User: My target is a DUF5329 family protein from Desulfogranum marinum, and my binder is a nanobody.

Target: MHYAIAALVVCQTVLFSHVCRADEQEIQYLLTTLSTSECTFSRNGKQYQAAEAFSHLQKKYSHVKKRIHTTEDFIEKVATKSSLSGKKYEVNCTETTRPAGKWLYEILSDYRKKGQ

Starting nanobody: QVQLQESGGGLVQAGGSLRLSCAASGSNSRIPKTGWYRQAPGKQRELLASITHFGSTKYADSVKDRFTISRDNAKNTVYLQINSLKPEDTAVYYCNSLVITPRGTPETYWGQGTQVTVSS

Structure prediction before any mutation:
Amino acid sequence: MHYAIAALVVCQTVLFSHVCRADEQEIQYLLTTLSTSECTFSRNGKQYQAAEAFSHLQKKYSHVKKRIHTTEDFIEKVATKSSLSGKKYEVNCTETTRPAGKWLYEILSDYRKKGQ
Amino acid sequence: QVQLQESGGGLVQAGGSLRLSCAASGSNSRIPKTGWYRQAPGKQRELLASITHFGSTKYADSVKDRFTISRDNAKNTVYLQINSLKPEDTAVYYCNSLVITPRGTPETYWGQGTQVTVSS
């Protein structure tokens, strides 16, 4: 219970940086967009449904969360490629395959435009 | 808050067509998925078709060859083209949208519905 809120405490104090909280919101937005996309995802040559890809990325993020300071860090360090093989993740929506990192940057850009 | 408004229903002869619209307003929130449902009297509401922001579509087998879902992002509107209508298609048609809030949480919204009545 306190550890779910402790992500905010780890970003310094209850009075801490708005930037840390804003990046967490962006990361959750990207993950929810991915999980609801109904696209398929390739990792190390195997395809996964959106829910499976979400679960994988969420677990990976939780393991390295202390080293993720920005949304860009999340995309580059968690969602772009396999840590072990170095192979880039891919996303397939309506028969179009793209690097997952680039796809997430486009979503982030649109999110930030609407937030202004 | 997102508000959904269905339109385009009405009375139509069997074999006819209608285009239903689901217009979203009230928020700049992203709407990653919209579905069309219908409910006939005494029956459970059933999913007919859905479309995602990324263009993925799904159809119930019962309508797969007669209904087409599409979207117009400029108008923030999702359409359901319903062709070759049968008396069995008579129902209230609803749209439902999944919205991702700025905090990244998913929420769902329903429209009020539009009546489709198909005469013999």

Where is the site?

Model: It spans the target's helical Y29, T32, T33, T36, S37, W103, I107 and Y111, loop residues E38 and C39, and strand residue C93. Numbering is sequential along each chain, with no antibody scheme. Every structure and binding effect here is computed, not measured, and reflects how a structure prediction model judges the interface. Each design changes the parent, meaning the best nanobody so far.

User: Does H53Y with G104V reduce affinity for the target?

Model: Yes, predicted affinity decreases, and the pose becomes uncertain. In the parent, CDR2's H53 has no steady contact, while CDR3's G104 hydrogen-bonds through its backbone to target T32. Both changes add bulk, but their effects cannot be separated.

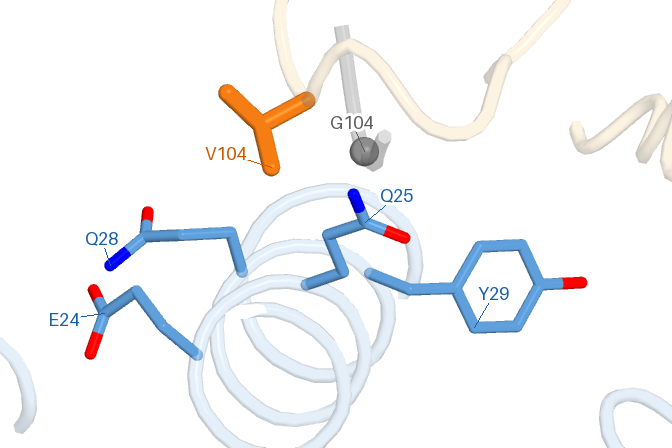
G104V near target Q25, Q28 and Y29, with the old side chain gray, the new one orange and the target's residues blue. These views use one predicted model apiece and draw its polar contacts as dashes; the text follows the consensus of the predictions, so the two can differ.

User: Is R30F with G104V likely to harm binding?

Model: Yes, likely very harmful, with no reliable pose. R30 in CDR1 lies against target Y29, hydrogen-bonds to it and forms a salt bridge with target D110. Phenylalanine cannot keep those polar links, though G104V may also contribute.

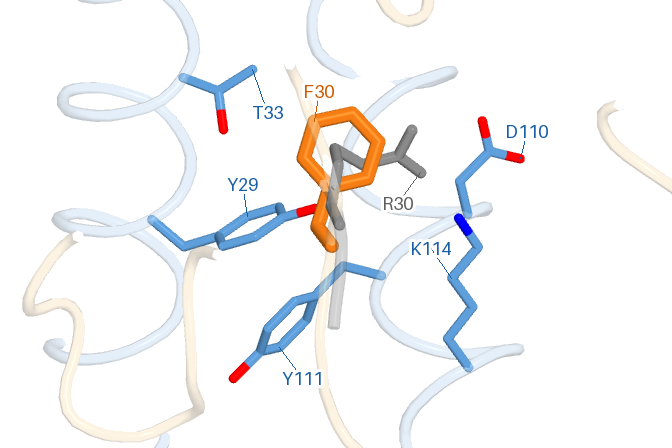
R30F beside target Y29, T33 and D110.

User: Tell me what S29F with R103G does to affinity.

Model: It lowers predicted affinity sharply and leaves the placement unclear. CDR1's S29 only grazes target K114, and CDR3's R103 brushes target Q25 and Q28. Such faint contacts do not explain the drop.

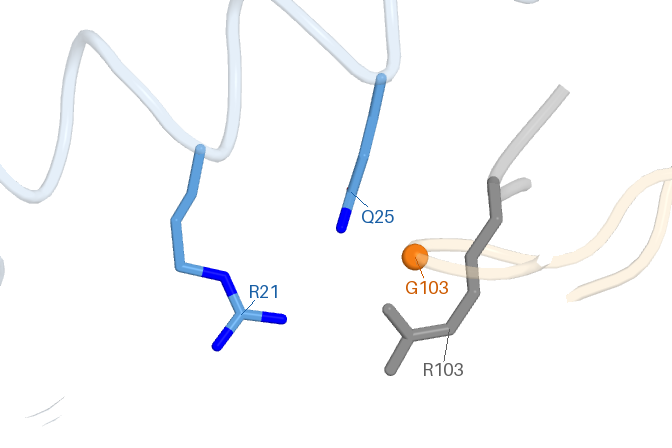
R103G near target R21 and Q25.

User: Do R30F, S56G and P106R together reduce affinity?

Model: Yes, modelled affinity falls steeply, without a dependable pose. Besides removing R30's polar links, this design strips CDR2's S56, which skims target E38 and T94, and puts a long, charged side chain where CDR3's P106 rests on target T32.

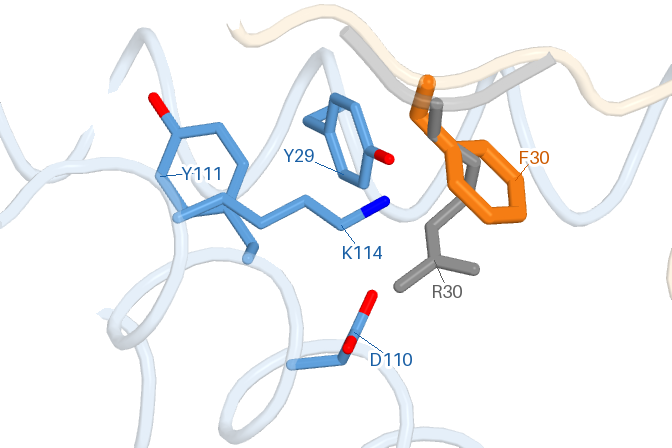
R30F overlaid on the parent's pose, near target Y29 and D110.

User: Is F54V with R103D likely to be harmful?

Model: Yes, likely very harmful, and the pose is unresolved. CDR2's F54 nestles among target T33, S37, C39, C93, W103 and I107. Valine probably underfills that largely hydrophobic pocket, although the charge reversal at binder position 103 could also matter.

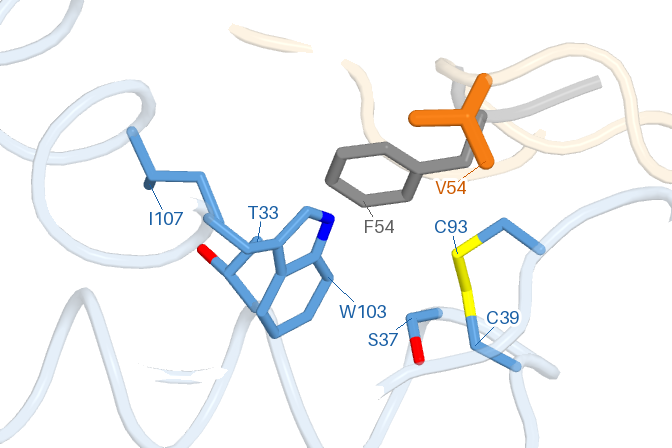
F54V overlaid on the parent's pose, among target C39, C93, W103 and I107.

User: What do R30V, K58F and P102Y do to affinity?

Model: They lower it greatly in the prediction, with no convincing pose. The design gives up R30's salt bridge to target D110 and the one from CDR2's K58 to target E38. It also replaces CDR3's P102, whose backbone hydrogen-bonds to target Y111.

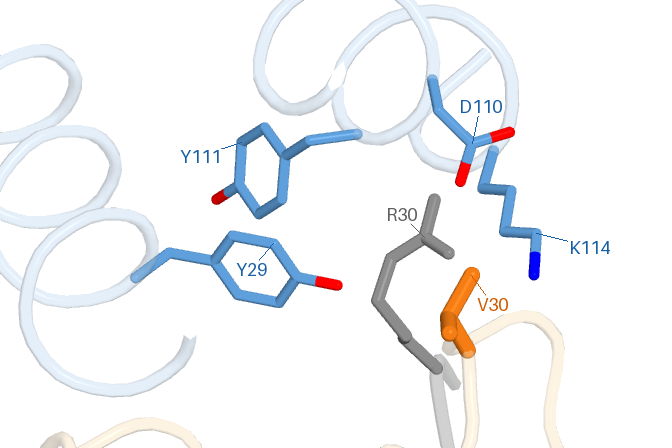
R30V overlaid on the parent's pose, near target Y29 and D110.

User: Does S56G with G104S reduce affinity?

Model: Yes, expected affinity drops steeply and the placement is doubtful. S56 makes only glancing contact, and serine could in principle keep G104's backbone bond to target T32. Moving glycines may alter loop shape, but the contacts give no clear reason.

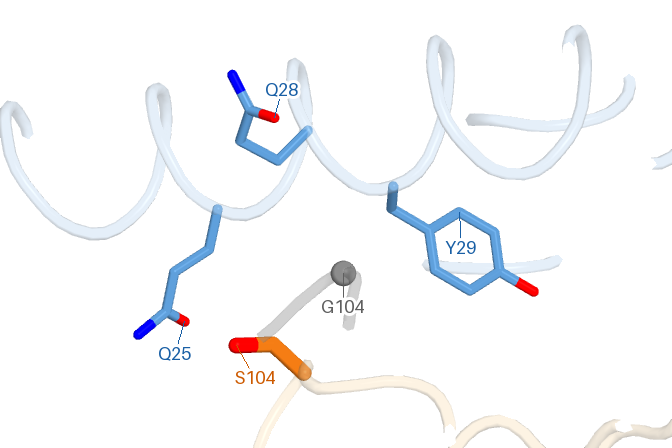
G104S overlaid on the parent's pose, near target Q25, Q28 and Y29.

User: Are R30Y, T52Y and I100N likely to hurt binding?

Model: Yes, likely badly, with no trustworthy pose. CDR3's I100 covers target Y29, T32 and T33, a surface that polar asparagine may suit less well. Tyrosines also remove R30's charge and add bulk where CDR2's T52 meets target E38.

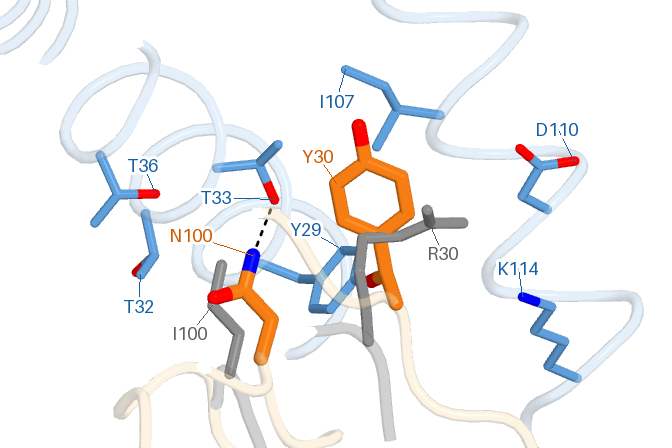
R30Y and I100N near target Y29, T32, T33 and D110.

User: Tell me how P32S, K33H and P102G affect affinity.

Model: Predicted affinity is much lower, and the pose is unsettled. In CDR1, P32 skims target T36, and K33 forms a salt bridge with target E38 that mostly neutral histidine would struggle to keep. Losing both prolines may also loosen the loops.

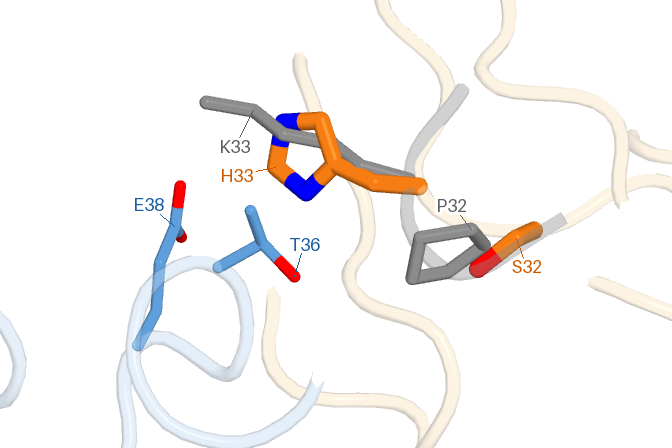
K33H and P32S overlaid on the parent's pose, near target T36 and E38.

User: Do R30F, G104V and P106I together reduce affinity?

Model: No, predicted affinity increases greatly, and this design becomes the parent. F30 trades arginine's polar links for packing against target Y29 and T33. V104 replaces glycine's backbone bond with contact along target Q25, Q28, Y29 and T32, while I106 meets T32 as proline did. The binder's T52 and S56 gain hydrogen bonds to the backbone of target S37 and E38, respectively, though I100 leaves target T33.

R30F with G104V fares badly without P106I, so that change makes the difference in this background. Perhaps removing proline's constraint lets CDR3 seat the valine.

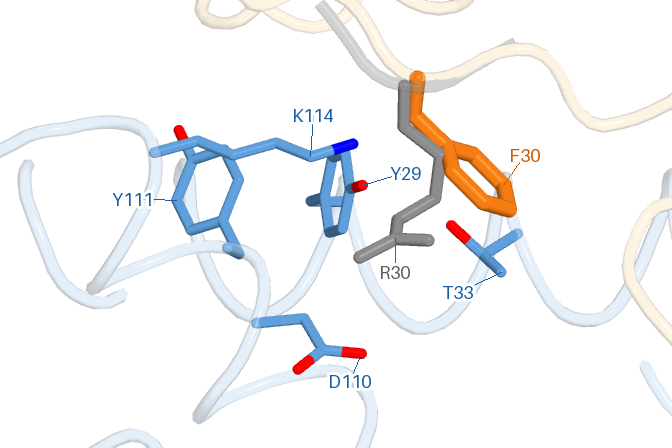
R30F beside target Y29, T33 and D110.

User: Are K33D, S56M and L98Y likely to be harmful?

Model: Yes, likely very harmful, leaving no credible pose. Aspartate puts a negative charge beside target E38, K33's former salt-bridge partner, and may repel it. Methionine lacks S56's hydrogen-bonding hydroxyl, and tyrosine adds bulk where CDR3's L98 touches target T36.

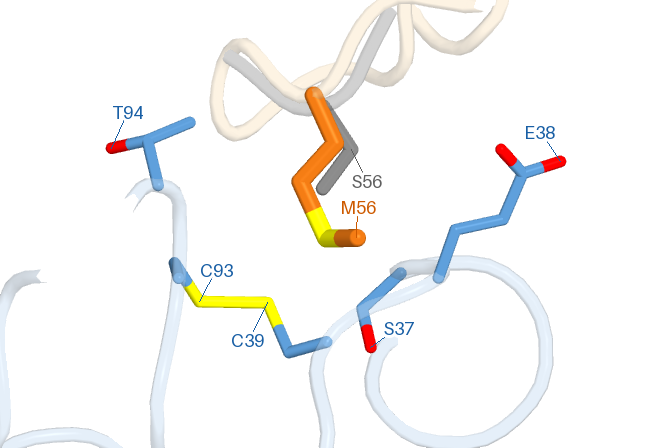
S56M overlaid on the parent's pose, near target S37, E38 and T94.

User: What does P32F with L98G do to affinity?

Model: It raises predicted affinity, making this the new parent. P32 and L98 both touch target T36 beforehand. Now F32 lies against it, G98 has no steady contact, and I100 regains target T33. Removing leucine may make room for the ring, but neither change is tested alone.

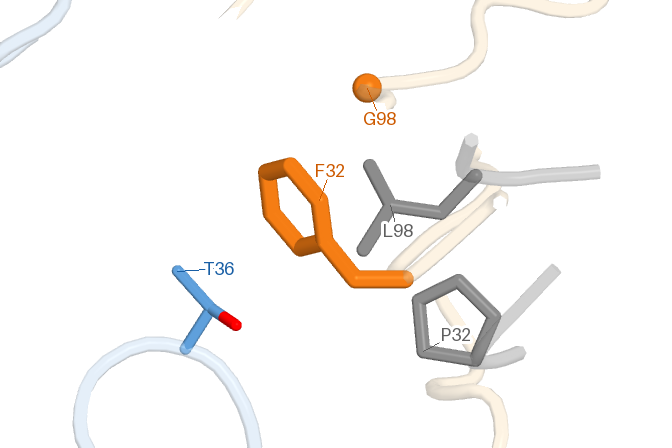
P32F and L98G beside target T36.

User: Do N28S, F30M and F54I reduce affinity?

Model: Yes, computed affinity falls sharply and the pose is in doubt. CDR1's N28 only brushes target K114, but the other changes remove aromatic rings from target Y29 and the pocket by target W103. Hydrophobicity alone may not replace their shape.

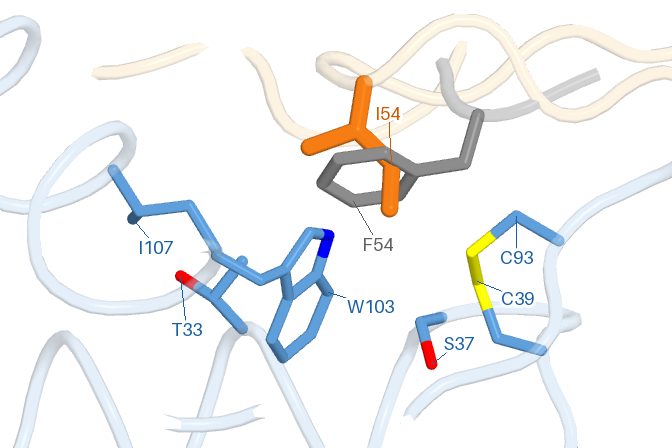
F54I among target C39, C93, W103 and I107.

User: Is F30R with R103S likely to harm binding?

Model: Yes, likely harmful. R30 recovers its hydrogen bond to target Y29 and salt bridge with target D110, but lacks phenylalanine's contact with target T33. S103 grazes target Q25 as arginine did. This suggests the ring suits position 30 better here, though R103S may contribute.

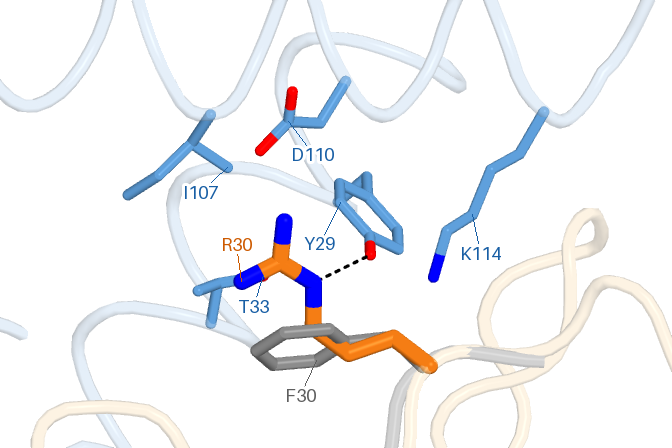
F30R beside target Y29, T33 and D110.

User: Tell me what F54V with P102R does to affinity.

Model: It lowers predicted affinity substantially. V54 reaches only target C93 and W103, losing T33, S37, C39 and I107, and the binder's F30 also leaves target T33. R102 keeps proline's backbone bonds to target Q25 and Y111 and adds contact with Y111. The underfilled pocket is therefore the likelier cause.

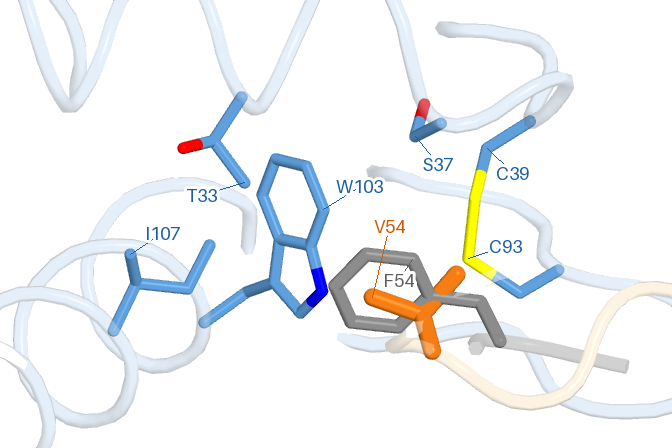
F54V among target T33, S37, C39, C93, W103 and I107.

User: Does F32W with T52Q reduce affinity?

Model: Yes, modelled affinity decreases. W32 meets target T36 as phenylalanine did. Q52 hydrogen-bonds to target E38 but gives up threonine's packing and hydrogen bond at target S37, and the binder's S56 loses E38. Either larger side chain may fit less well.

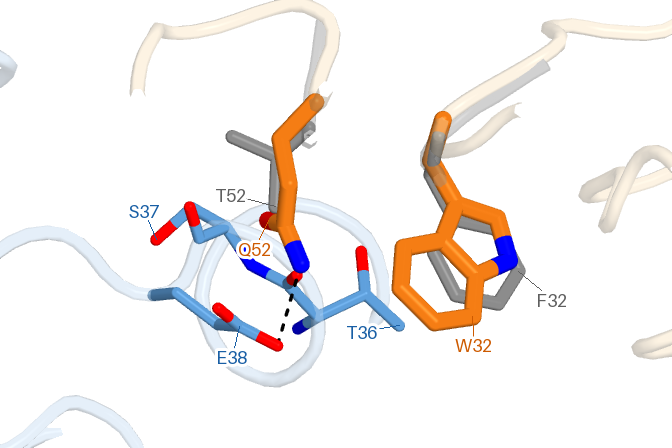
T52Q and F32W near target T36, S37 and E38.

User: Are T52A, S56N and I106F likely to be harmful?

Model: No, likely neutral, so the parent stays. A52 loses target S37, while N56 adds a hydrogen bond to target E38. F106 rests on target T32 and T36, which isoleucine only skims in this parent. The binder also loses K58's salt bridge and I100's contact with target T33, so gains and losses may cancel.

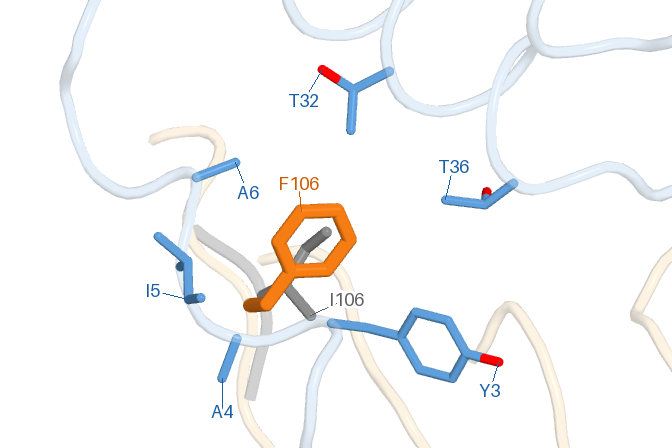
I106F near target T32 and T36.

User: What do T52V, T101A and P102A do to affinity?

Model: They lower predicted affinity. V52 lacks threonine's hydroxyl and loses target S37. In CDR3, A101 drops a faint contact with target Y29, and A102 keeps the backbone bond to target Q25 but not Y111. The binder's F30 and S56 also lose target T33 and E38, respectively, so the cost may be shared.

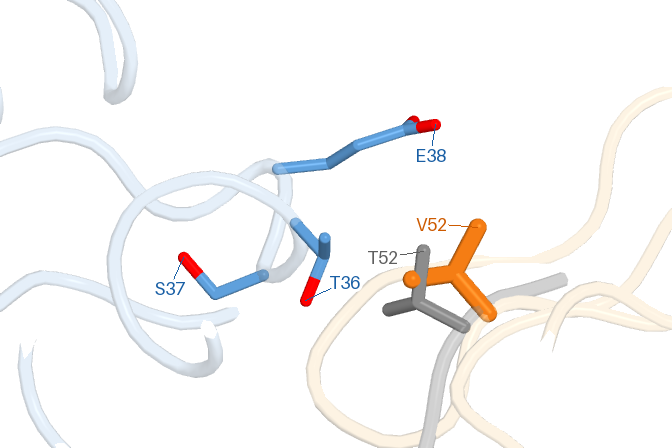
T52V near target T36, S37 and E38.

User: Which design is best overall?

Model: The one carrying R30F, P32F, L98G, G104V and P106I. It has a confidently modelled interface and is predicted to bind far better than the start.

Final nanobody: QVQLQESGGGLVQAGGSLRLSCAASGSNSFIFKTGWYRQAPGKQRELLASITHFGSTKYADSVKDRFTISRDNAKNTVYLQINSLKPEDTAVYYCNSGVITPRVTIETYWGQGTQVTVSS

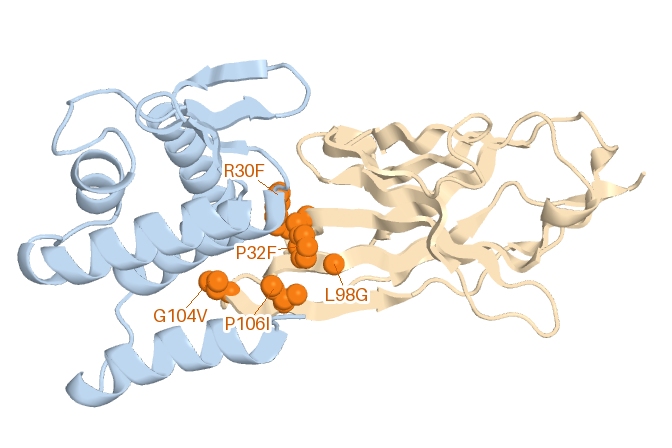
The final complex, with the target pale blue, the binder pale orange and the side chains that differ from the start as orange spheres.

User: What does this target want from a binder?

Model: The predictions favor phenylalanine at binder position 54, filling the pocket around target C39, C93, W103 and I107. Along the helix from target Q25 to T36, they favor the binder's hydrophobic F30, I100 and V104, supported by a hydrophobic residue in place of P106, and F32 paired with G98.

Around target S37 and E38, they favor positive K33 and K58 and small or polar residues at binder positions 52 and 56, although losing K58's salt bridge or T52's hydrogen bond is tolerated in one combination. The binder's P102 supplies backbone bonds to target Q25 and Y111.

They argue against shrinking F54, placing negative charge or extra bulk beside target E38, and adding F30 and V104 while P106 remains. Since every design combines changes, these preferences are firmer for combinations than for single residues.